Mutating a nanobody against a bacterial large polyvalent protein-associated domain

The nanobody covers a mostly helical surface of its target, a bacterial large polyvalent protein-associated domain-containing protein. Phenylalanines, leucines and an isoleucine form a hydrophobic patch there, with polar and charged side chains alongside. Every structure and every change in binding described here is computed, not measured.

Target sequence: MDEIFHKTFTFAKQLAKGFYFGVWAKSPPQCPAFGGEVVHITREGWEHIIDDTARTRNDVLGRLFTLERAKKLLEEAAAFQDHRERTDLPQKVEYWMFEAVVAEVKIRVVVRSIAGGQKHFLSVVKKGTIEKELV

Starting nanobody (VHH) sequence: QVQLAESGGGLVQPGGSLRLSCSASGGIAGLIIIGWYRQAPGKQRELVASILNLVNPVTNYADSVKGRFTISRDNVEKRVYLEMNNLKPEDTAVYYCNAIDDDGNYWGQGTQVTVSS

Predicted starting complex, target first:
């Protein structure tokens, strides 16, 4: 691994962790799409974002880069775009998918609930940018 | 796939100023981190300054350039700049733009900065 990339990755991850736990988790969004219900910002969501077993470190960086955008999306979204239930697990698991352009970057955010419990942020990923689409 | 282009290098006297510019194919909005590195002959490439391209950006500088160099972005012009003031002979190097996105790590061809009387 390139030493320059490794240092960059470590720095970006530290900043994102501070935002996630120090800012976002302490002021979780009251999401309009859920009638103002709080979407919790949990350790499980963080572990899912940084999981690099199936992702490259560039992919992880992209997710970390969009955390501020995910916060804004969940605070403002009037609707989700898809809602799915997993029936192949011991407990009911539901997912809600949001897609929107936030600050020139298109993102997808997934919210999850287990056994009808509290909703929590699970993931964010970049889906594109306005600049790439306009060319 | 992202192509980076630097400009603004040249020859300048000690104490002078230069402004480097970097542009990216497809623009800068999707880039996660953009930075300037430099390499003098026989030395390893070293960080000069970087900008984490968040909505509220975060900058980082090498100790040797703090107070003299400023990295900035211009979302309208789709460029990242390195403003270099009070240049010293020790700043002589090839300066490279670097960018990282969710798919890769990209480098420009470099632009020569020479500080000499």
């Amino acid at each position: 691994m390139d030493e320059i990339f490794h240092k960059t990755f470590t720095f970006a991850k530290q900043l994102a962790k501070g935002f996630y736990f120090g800012v976002w988790a302490k002021s979780p969004p009251q999401c309009p799409a859920f009638g103002g219900e709080v979407v919790h910002i949990t350790r499980e969501g963080w572990e899912h974002i940084i999981d690099d077993t199936a992702r490259t470190r560039n992919d992880v960086l992209g997710r970390l880069f969009t955390l501020e955008r995910a916060k804004k999306l969940l605070e403002e979204a009037a609707a989700f775009q898809d809602h799915r239930e997993r029936t192949d697990l011991p407990q009911k698991v539901e997912y809600w998918m949001f897609e929107a352009v936030v600050a020139e970057v298109k993102i997808r955010v997934v919210v999850r609930s287990i056994a009808g419990g509290q909703k929590h942020f699970l993931s964010v990923v970049k889906k594109g940018t306005i600049e790439k689409e306009l060319v | 796939q992202v192509q980076l282009a630097e400009s603004g290098g040249g020859l300048v006297q000690p104490g002078g100023s230069l402004r480097l510019s970097c542009s990216a194919s497809g623009g800068i909005a999707g880039l996660i981190i953009i930075g300037w590195y430099r390499q003098a002959p026989g030395k390893q490439r070293e960080l000069v300054a970087s900008i984490l391209n968040l909505v509220n950006p975060v900058t980082n500088y090498a100790d040797s350039v703090k107070g003299r160099f400023t990295i900035s972005r211009d979302n309208v012009e789709k460029r990242v700049y390195l403003e270099m003031n009070n240049l010293k002979p020790e700043d002589t190097a090839v300066y490279y733009c670097n960018a990282i996105d969710d798919d890769g790590n990209y480098w420009g061809q470099g632009t020569q900065v020479t500080v000499s009387s």

Numbering runs sequentially along each chain and follows no antibody scheme. At the start, the binder's CDR1 loop meets target Thr8, Leu61, Gly62 and Phe65 and reaches Lys126 and Glu131. CDR2 covers target Leu15, Phe65, Glu68 and Arg69, while CDR3 meets Phe5, Thr8, Asn58 and Lys126. Binder framework residues Tyr37 and Trp107 rest against target Ile4. Each variant is built on the best design so far, and only predicted improvements are carried forward.

The first variant is Ile100→Phe, in CDR3, where the isoleucine lies against target Phe5 and Thr8. The change is predicted to hurt binding badly. Phe100 keeps the Phe5 contact but loses Thr8, and the backbone of binder Gly104 loses its hydrogen bond to target Asn58, although binder Trp107 gains target Met1. The rigid ring probably fits this spot poorly and displaces the loop.

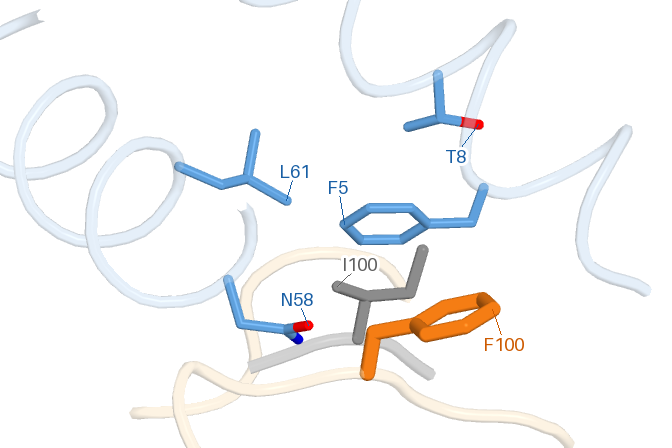
Ile100→Phe, with the old side chain in gray, the new one in orange, and target Phe5, Thr8, Asn58 and Leu61 in blue. The close-ups each come from a single predicted structure, whose polar contacts are dashed; a bond that most other predictions lack is treated as absent in the text.

Asp102→Ser replaces a CDR3 residue that sits against target Lys126 and forms a salt bridge with it. The mutation is likely a setback. Ser102 makes a backbone-to-backbone hydrogen bond with target Asp59, but the salt bridge is gone, and CDR1 and CDR2 each trade some contacts for others. Losing the charge pair is the simplest explanation.

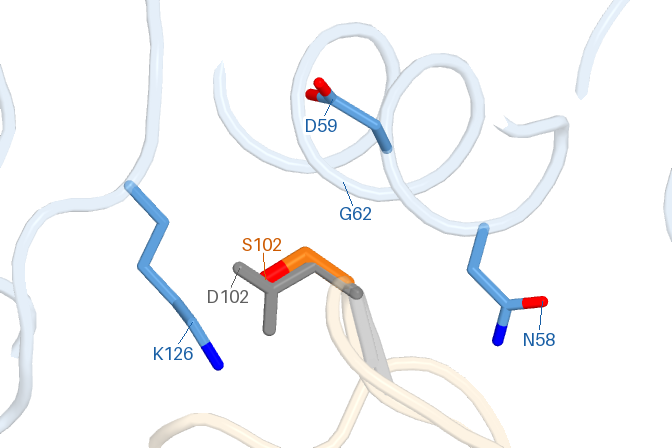
Asp102→Ser beside target Asn58, Asp59, Gly62 and Lys126.

Leu54→Ala shortens a CDR2 side chain that leans on target Phe65. The variant is expected to roughly equal the starting design in binding. Ala54 only grazes target Phe65 and Glu68, and binder Ala29 loses a backbone hydrogen bond to target Glu131. The leucine's bulk appears to contribute little.

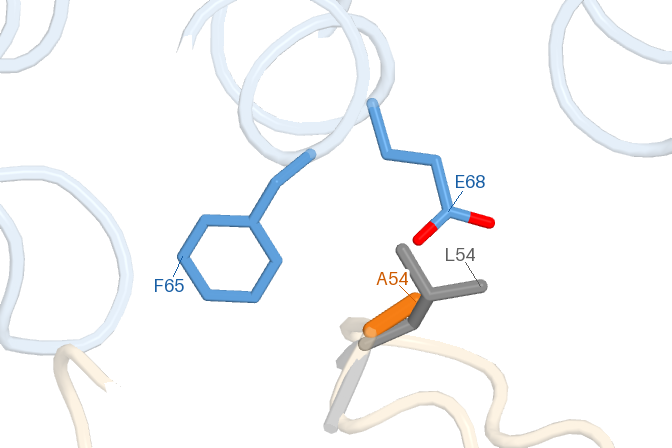
Leu54→Ala with target Phe65 and Glu68.

Gly26→Pro alters a CDR1 residue that just brushes target Glu131 and Lys132. The change is computed to be neutral for binding. Pro26 remains at the fringe, near target Glu131, and other contacts hold. This edge of the loop seems to accept a stiffer backbone without profiting from it.

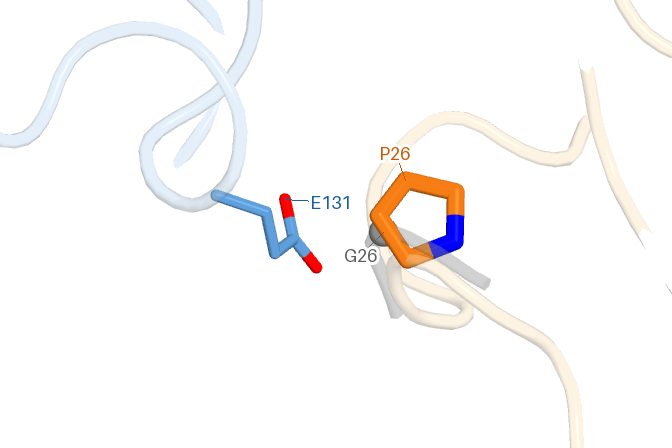
Gly26→Pro near target Glu131.

Ile32→Ser puts a small polar residue in CDR1, where the isoleucine contacts target Leu61, Gly62 and Phe65. It is likely an improvement, and this variant becomes the best design so far. Ser32 still touches Leu61 and Phe65, and the binder shifts on the surface. Binder Ile33 now reaches target Leu61, binder Leu47 reaches Ile4, and binder Leu52 reaches Phe11. Backbone hydrogen bonds to target Glu131 and Glu68 are lost, along with a contact to Leu15. The smaller side chain may let neighboring hydrophobic residues settle more favorably onto the helices.

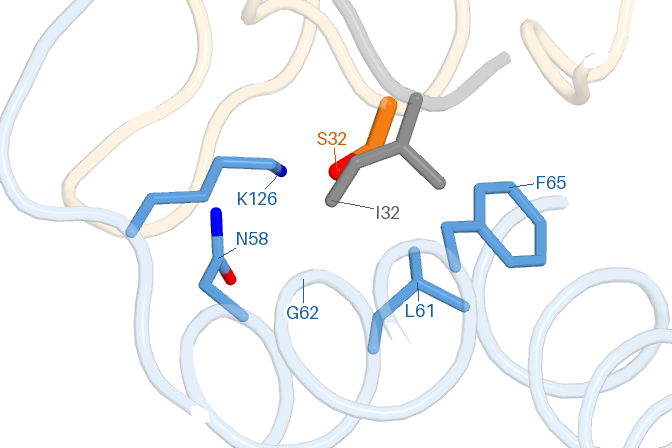
Ile32→Ser among target Asn58, Leu61, Gly62, Phe65 and Lys126.

With Ser32 in place, Ile100→Trp enlarges the CDR3 residue that, in this pose, rests on target Phe5. The variant is expected to fall short of the best design so far in binding. Trp100 also contacts Phe5 but finds no new partner, and binder Leu47 leaves target Ile4. As with phenylalanine, an aromatic ring seems to be a poorer shape for this site than a compact aliphatic group.

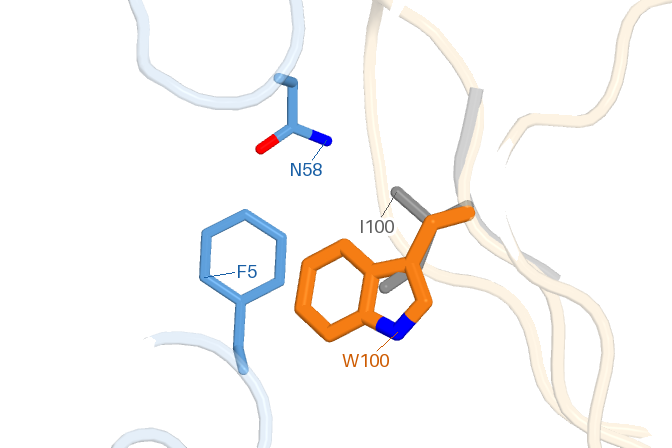
Ile100→Trp next to target Phe5 and Asn58.

Leu52→Ile moves the branch point of a CDR2 side chain that touches target Phe11 and Phe65. The change sharply weakens predicted binding. Ile52 keeps Phe11 but exchanges Phe65 for target Ala12. Binder Val58 regains target Leu15, while binder Ser32 and Asp102 lose their packing against target Leu61 and Lys126, respectively. Since the two side chains are equal in size and similarly hydrophobic, shape is the likely cause.

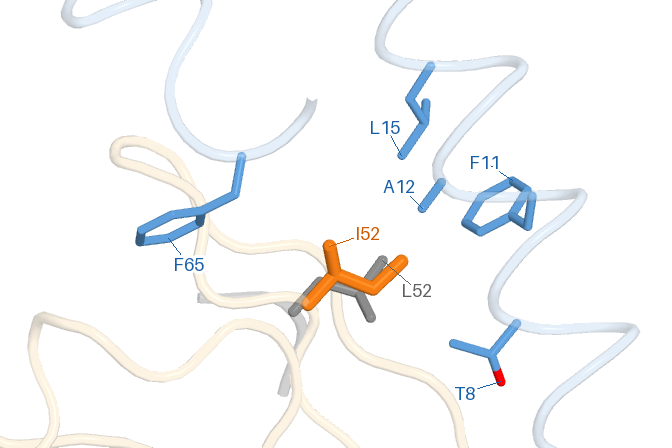
Leu52→Ile with target Thr8, Phe11, Ala12, Leu15 and Phe65.

Ile33→Val trims one carbon from a CDR1 residue lying against target Thr8 and Leu61. This is likely a setback. Val33 keeps Thr8 and touches target Phe65 in place of Leu61. Binder Val55 gains target Arg69, but binder Leu47 loses Ile4. Valine probably fills this hydrophobic space less completely.

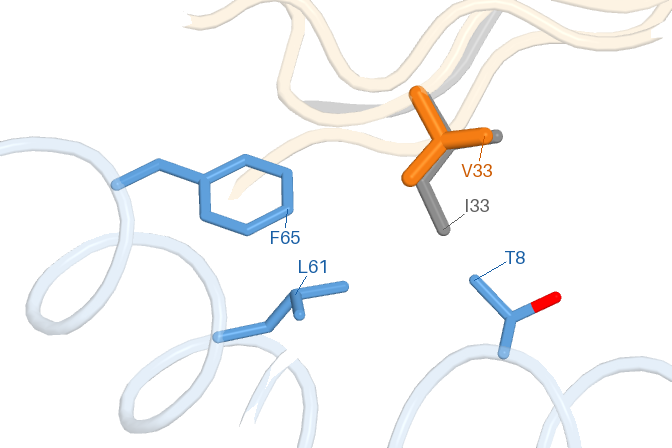
Ile33→Val beside target Thr8, Leu61 and Phe65.

Asp103→Val removes a charge from a CDR3 position in only glancing contact with target Asn58. The variant is expected to bind about as well as the best design so far. Val103 is just as peripheral. Binder Asp102 no longer sits close to the like charge of target Asp59, but any relief is apparently too small to matter.

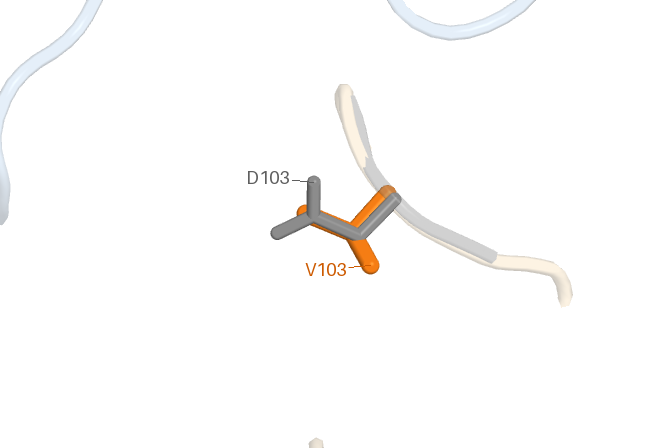
Asp103→Val, with no target residue close enough to be drawn.

Asp102→Gln replaces the CDR3 acid with a longer, neutral amide. Here the aspartate forms a salt bridge with target Lys126 and a backbone hydrogen bond with target Asp59, whose negative charge is close by. The change is predicted to hurt binding. Gln102 lies against Lys126 and hydrogen-bonds to its backbone, while binder Asp101 takes over the salt bridge. Together with the serine result, this suggests that the charge serves best at position 102 itself.

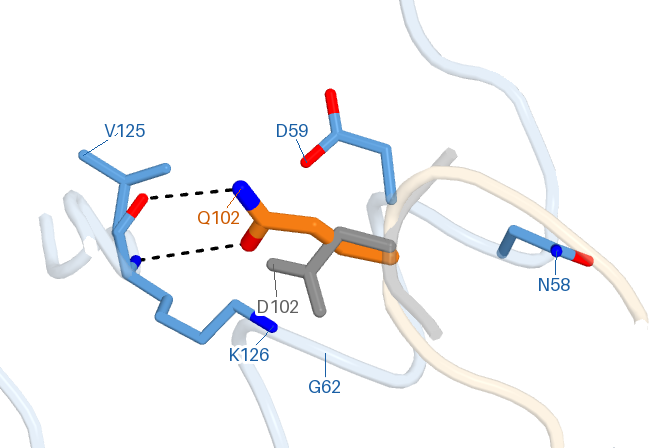
Asp102→Gln among target Asn58, Asp59, Gly62, Val125 and Lys126.

Asn53→Trp places a large ring in CDR2, where the asparagine only skims target Phe65. The prediction is a setback. Trp53 engages Phe65 no more closely. Binder Leu54 and Val55 pick up target Leu15 and Phe19, respectively, while binder Asp102 loses its packing against target Lys126. The ring may force its neighbors to rearrange without earning a useful contact of its own.

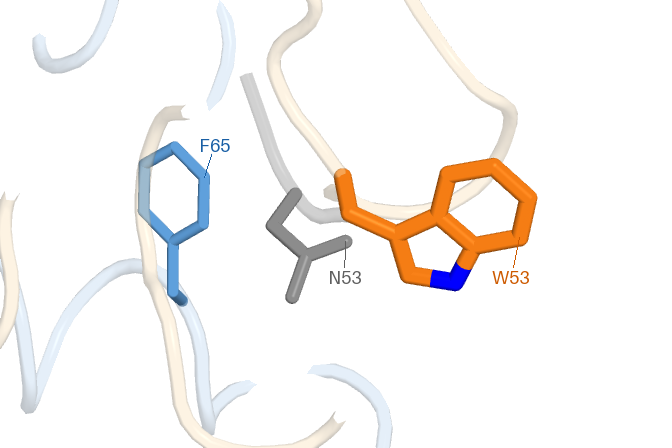
Asn53→Trp near target Phe65.

Leu54→Ile reshapes the CDR2 leucine resting on target Phe65. The variant is expected to fall far short of the best design so far in binding. Ile54 still touches Phe65, as binder Ile33 now does, but binder Leu47 loses target Ile4 and binder Asp102 loses its backbone hydrogen bond to target Asp59. These differences hardly explain so large a drop. Because alanine is tolerated in the starting design, the trouble may be branching next to the backbone, which could strain the loop.

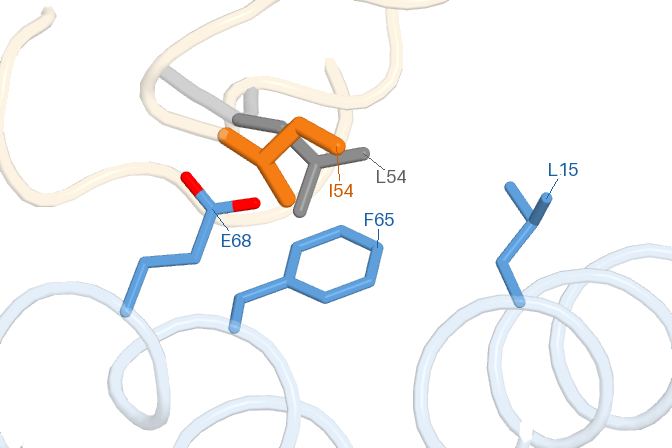
Leu54→Ile with target Leu15, Phe65 and Glu68.

Leu52→Pro puts a ring-constrained residue in CDR2 in place of the leucine touching target Phe11 and Phe65. The change greatly helps predicted binding, and Ile32→Ser/Leu52→Pro becomes the best design so far. Pro52 keeps Phe65, and binder Ile33 takes up Phe11 while leaving target Leu61. Binder Ser32 gives up Leu61 and Phe65 to hydrogen-bond with target Lys126, and binder Ala29 meets target Thr129. Proline may hold CDR2 in a shape that also lets CDR1 sit better. Unlike isoleucine at this position, it preserves the Phe65 contact.

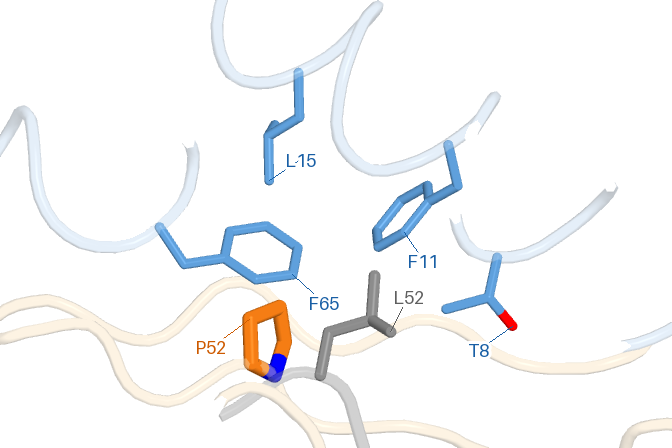
Leu52→Pro beside target Thr8, Phe11, Leu15 and Phe65.

On this double mutant, Ile100→Gln introduces an amide where the CDR3 isoleucine contacts target Phe5 and Thr8. It is likely a major setback. The variant cannot be placed reliably on the target, so its contacts are unknown. A polar group would plausibly pay a cost to shed water beside Phe5, and all three replacements point to a preference for a compact aliphatic side chain.

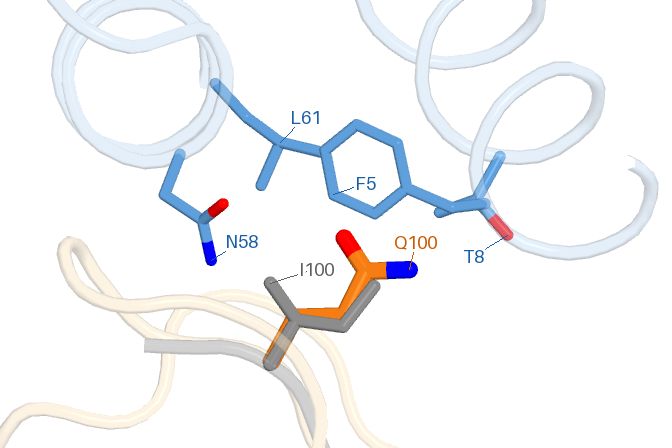
Ile100→Gln laid onto the earlier design's pose, with target Phe5, Thr8, Asn58 and Leu61.

Ile33→Thr makes a CDR1 residue smaller and more polar where it touches target Thr8, Phe11 and Phe65. The variant is expected to bind far less well than the best design so far. No dependable bound arrangement emerges, so the reasoning rests on chemistry. Threonine is short like valine and also brings a hydroxyl up to two aromatic rings, probably compounding the loss of hydrophobic bulk.

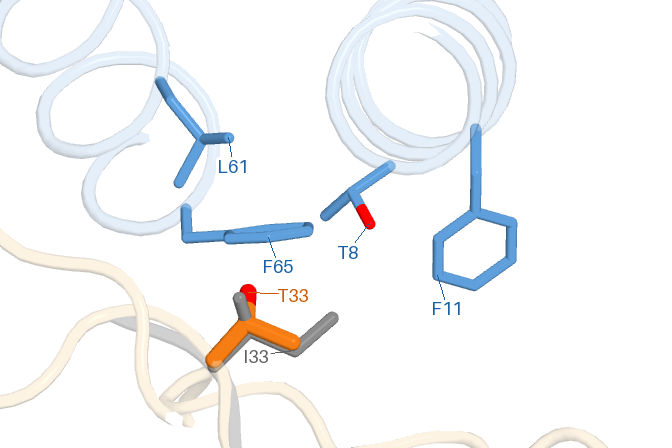
Ile33→Thr superimposed on the earlier design's pose, with target Thr8, Phe11, Leu61 and Phe65.

Asp103→Ser changes the CDR3 residue that still only brushes target Asn58. The change is neutral for modelled binding. Ser103 stays at the margin, and binder Asp102 again ceases to sit near the charge of target Asp59. With valine and serine both tolerated, this side chain seems to do little at the interface.

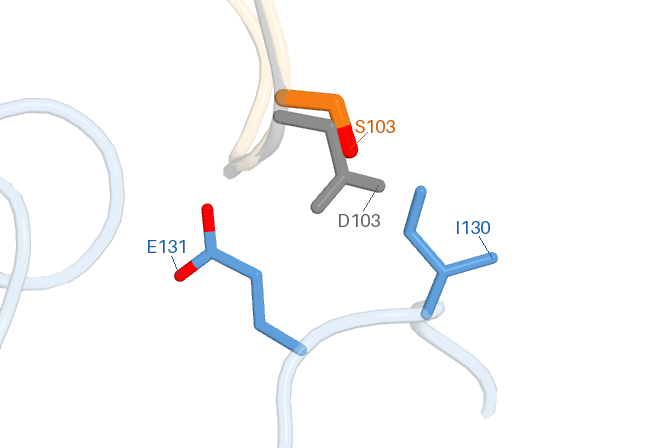
Asp103→Ser with target Ile130 and Glu131.

Gly104→Phe adds a large side chain to a CDR3 residue whose backbone hydrogen-bonds to target Asn58. This is likely a severe setback. The modelled complex is too uncertain for contacts to be read. The ring may have no room, or the loop may need a backbone conformation that glycine adopts more easily.

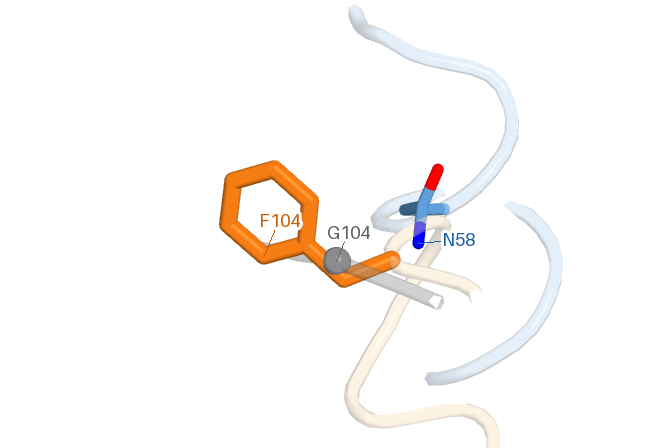
Gly104→Phe laid onto the earlier design's pose, beside target Asn58.

The best design overall is Ile32→Ser/Leu52→Pro. It is predicted to bind far better than the starting nanobody, and its interface is modelled with confidence.

Final sequence: QVQLAESGGGLVQPGGSLRLSCSASGGIAGLSIIGWYRQAPGKQRELVASIPNLVNPVTNYADSVKGRFTISRDNVEKRVYLEMNNLKPEDTAVYYCNAIDDDGNYWGQGTQVTVSS

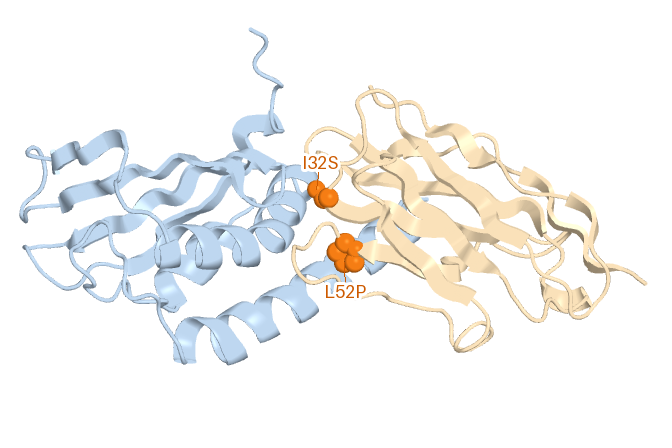
The whole final complex, with the target in pale blue, the binder in pale orange, and the Ile32→Ser/Leu52→Pro side chains as orange spheres.

For this target, the predictions favor a binder that covers the helical patch with well-fitted aliphatic groups: Ile33 against target Thr8, Phe11 and Phe65, and Ile100 against target Phe5 and Thr8. They favor proline at binder position 52, against target Phe65, and a small polar serine at position 32. Around this core, they favor an acid at binder position 102 to pair with target Lys126, and glycine at 104, whose backbone bonds to target Asn58. The final model also has binder Asn53, Val55 and Asn56 hydrogen-bonding to the target's Glu68 and Arg69 pair, and framework residues covering target Ile4, though no variant isolates those contacts.

The predictions disfavor aromatic residues at binder positions 53, 100 and 104, polar replacements at 33 and 100, a shorter side chain at 33, a neutral one at 102, and isoleucine at 52 or 54. Proline at 26, alanine at 54, and valine or serine at 103 appear tolerated but bring no expected gain. Across this surface, predicted binding seems to depend more on side-chain shape and loop fit than on added hydrophobic bulk.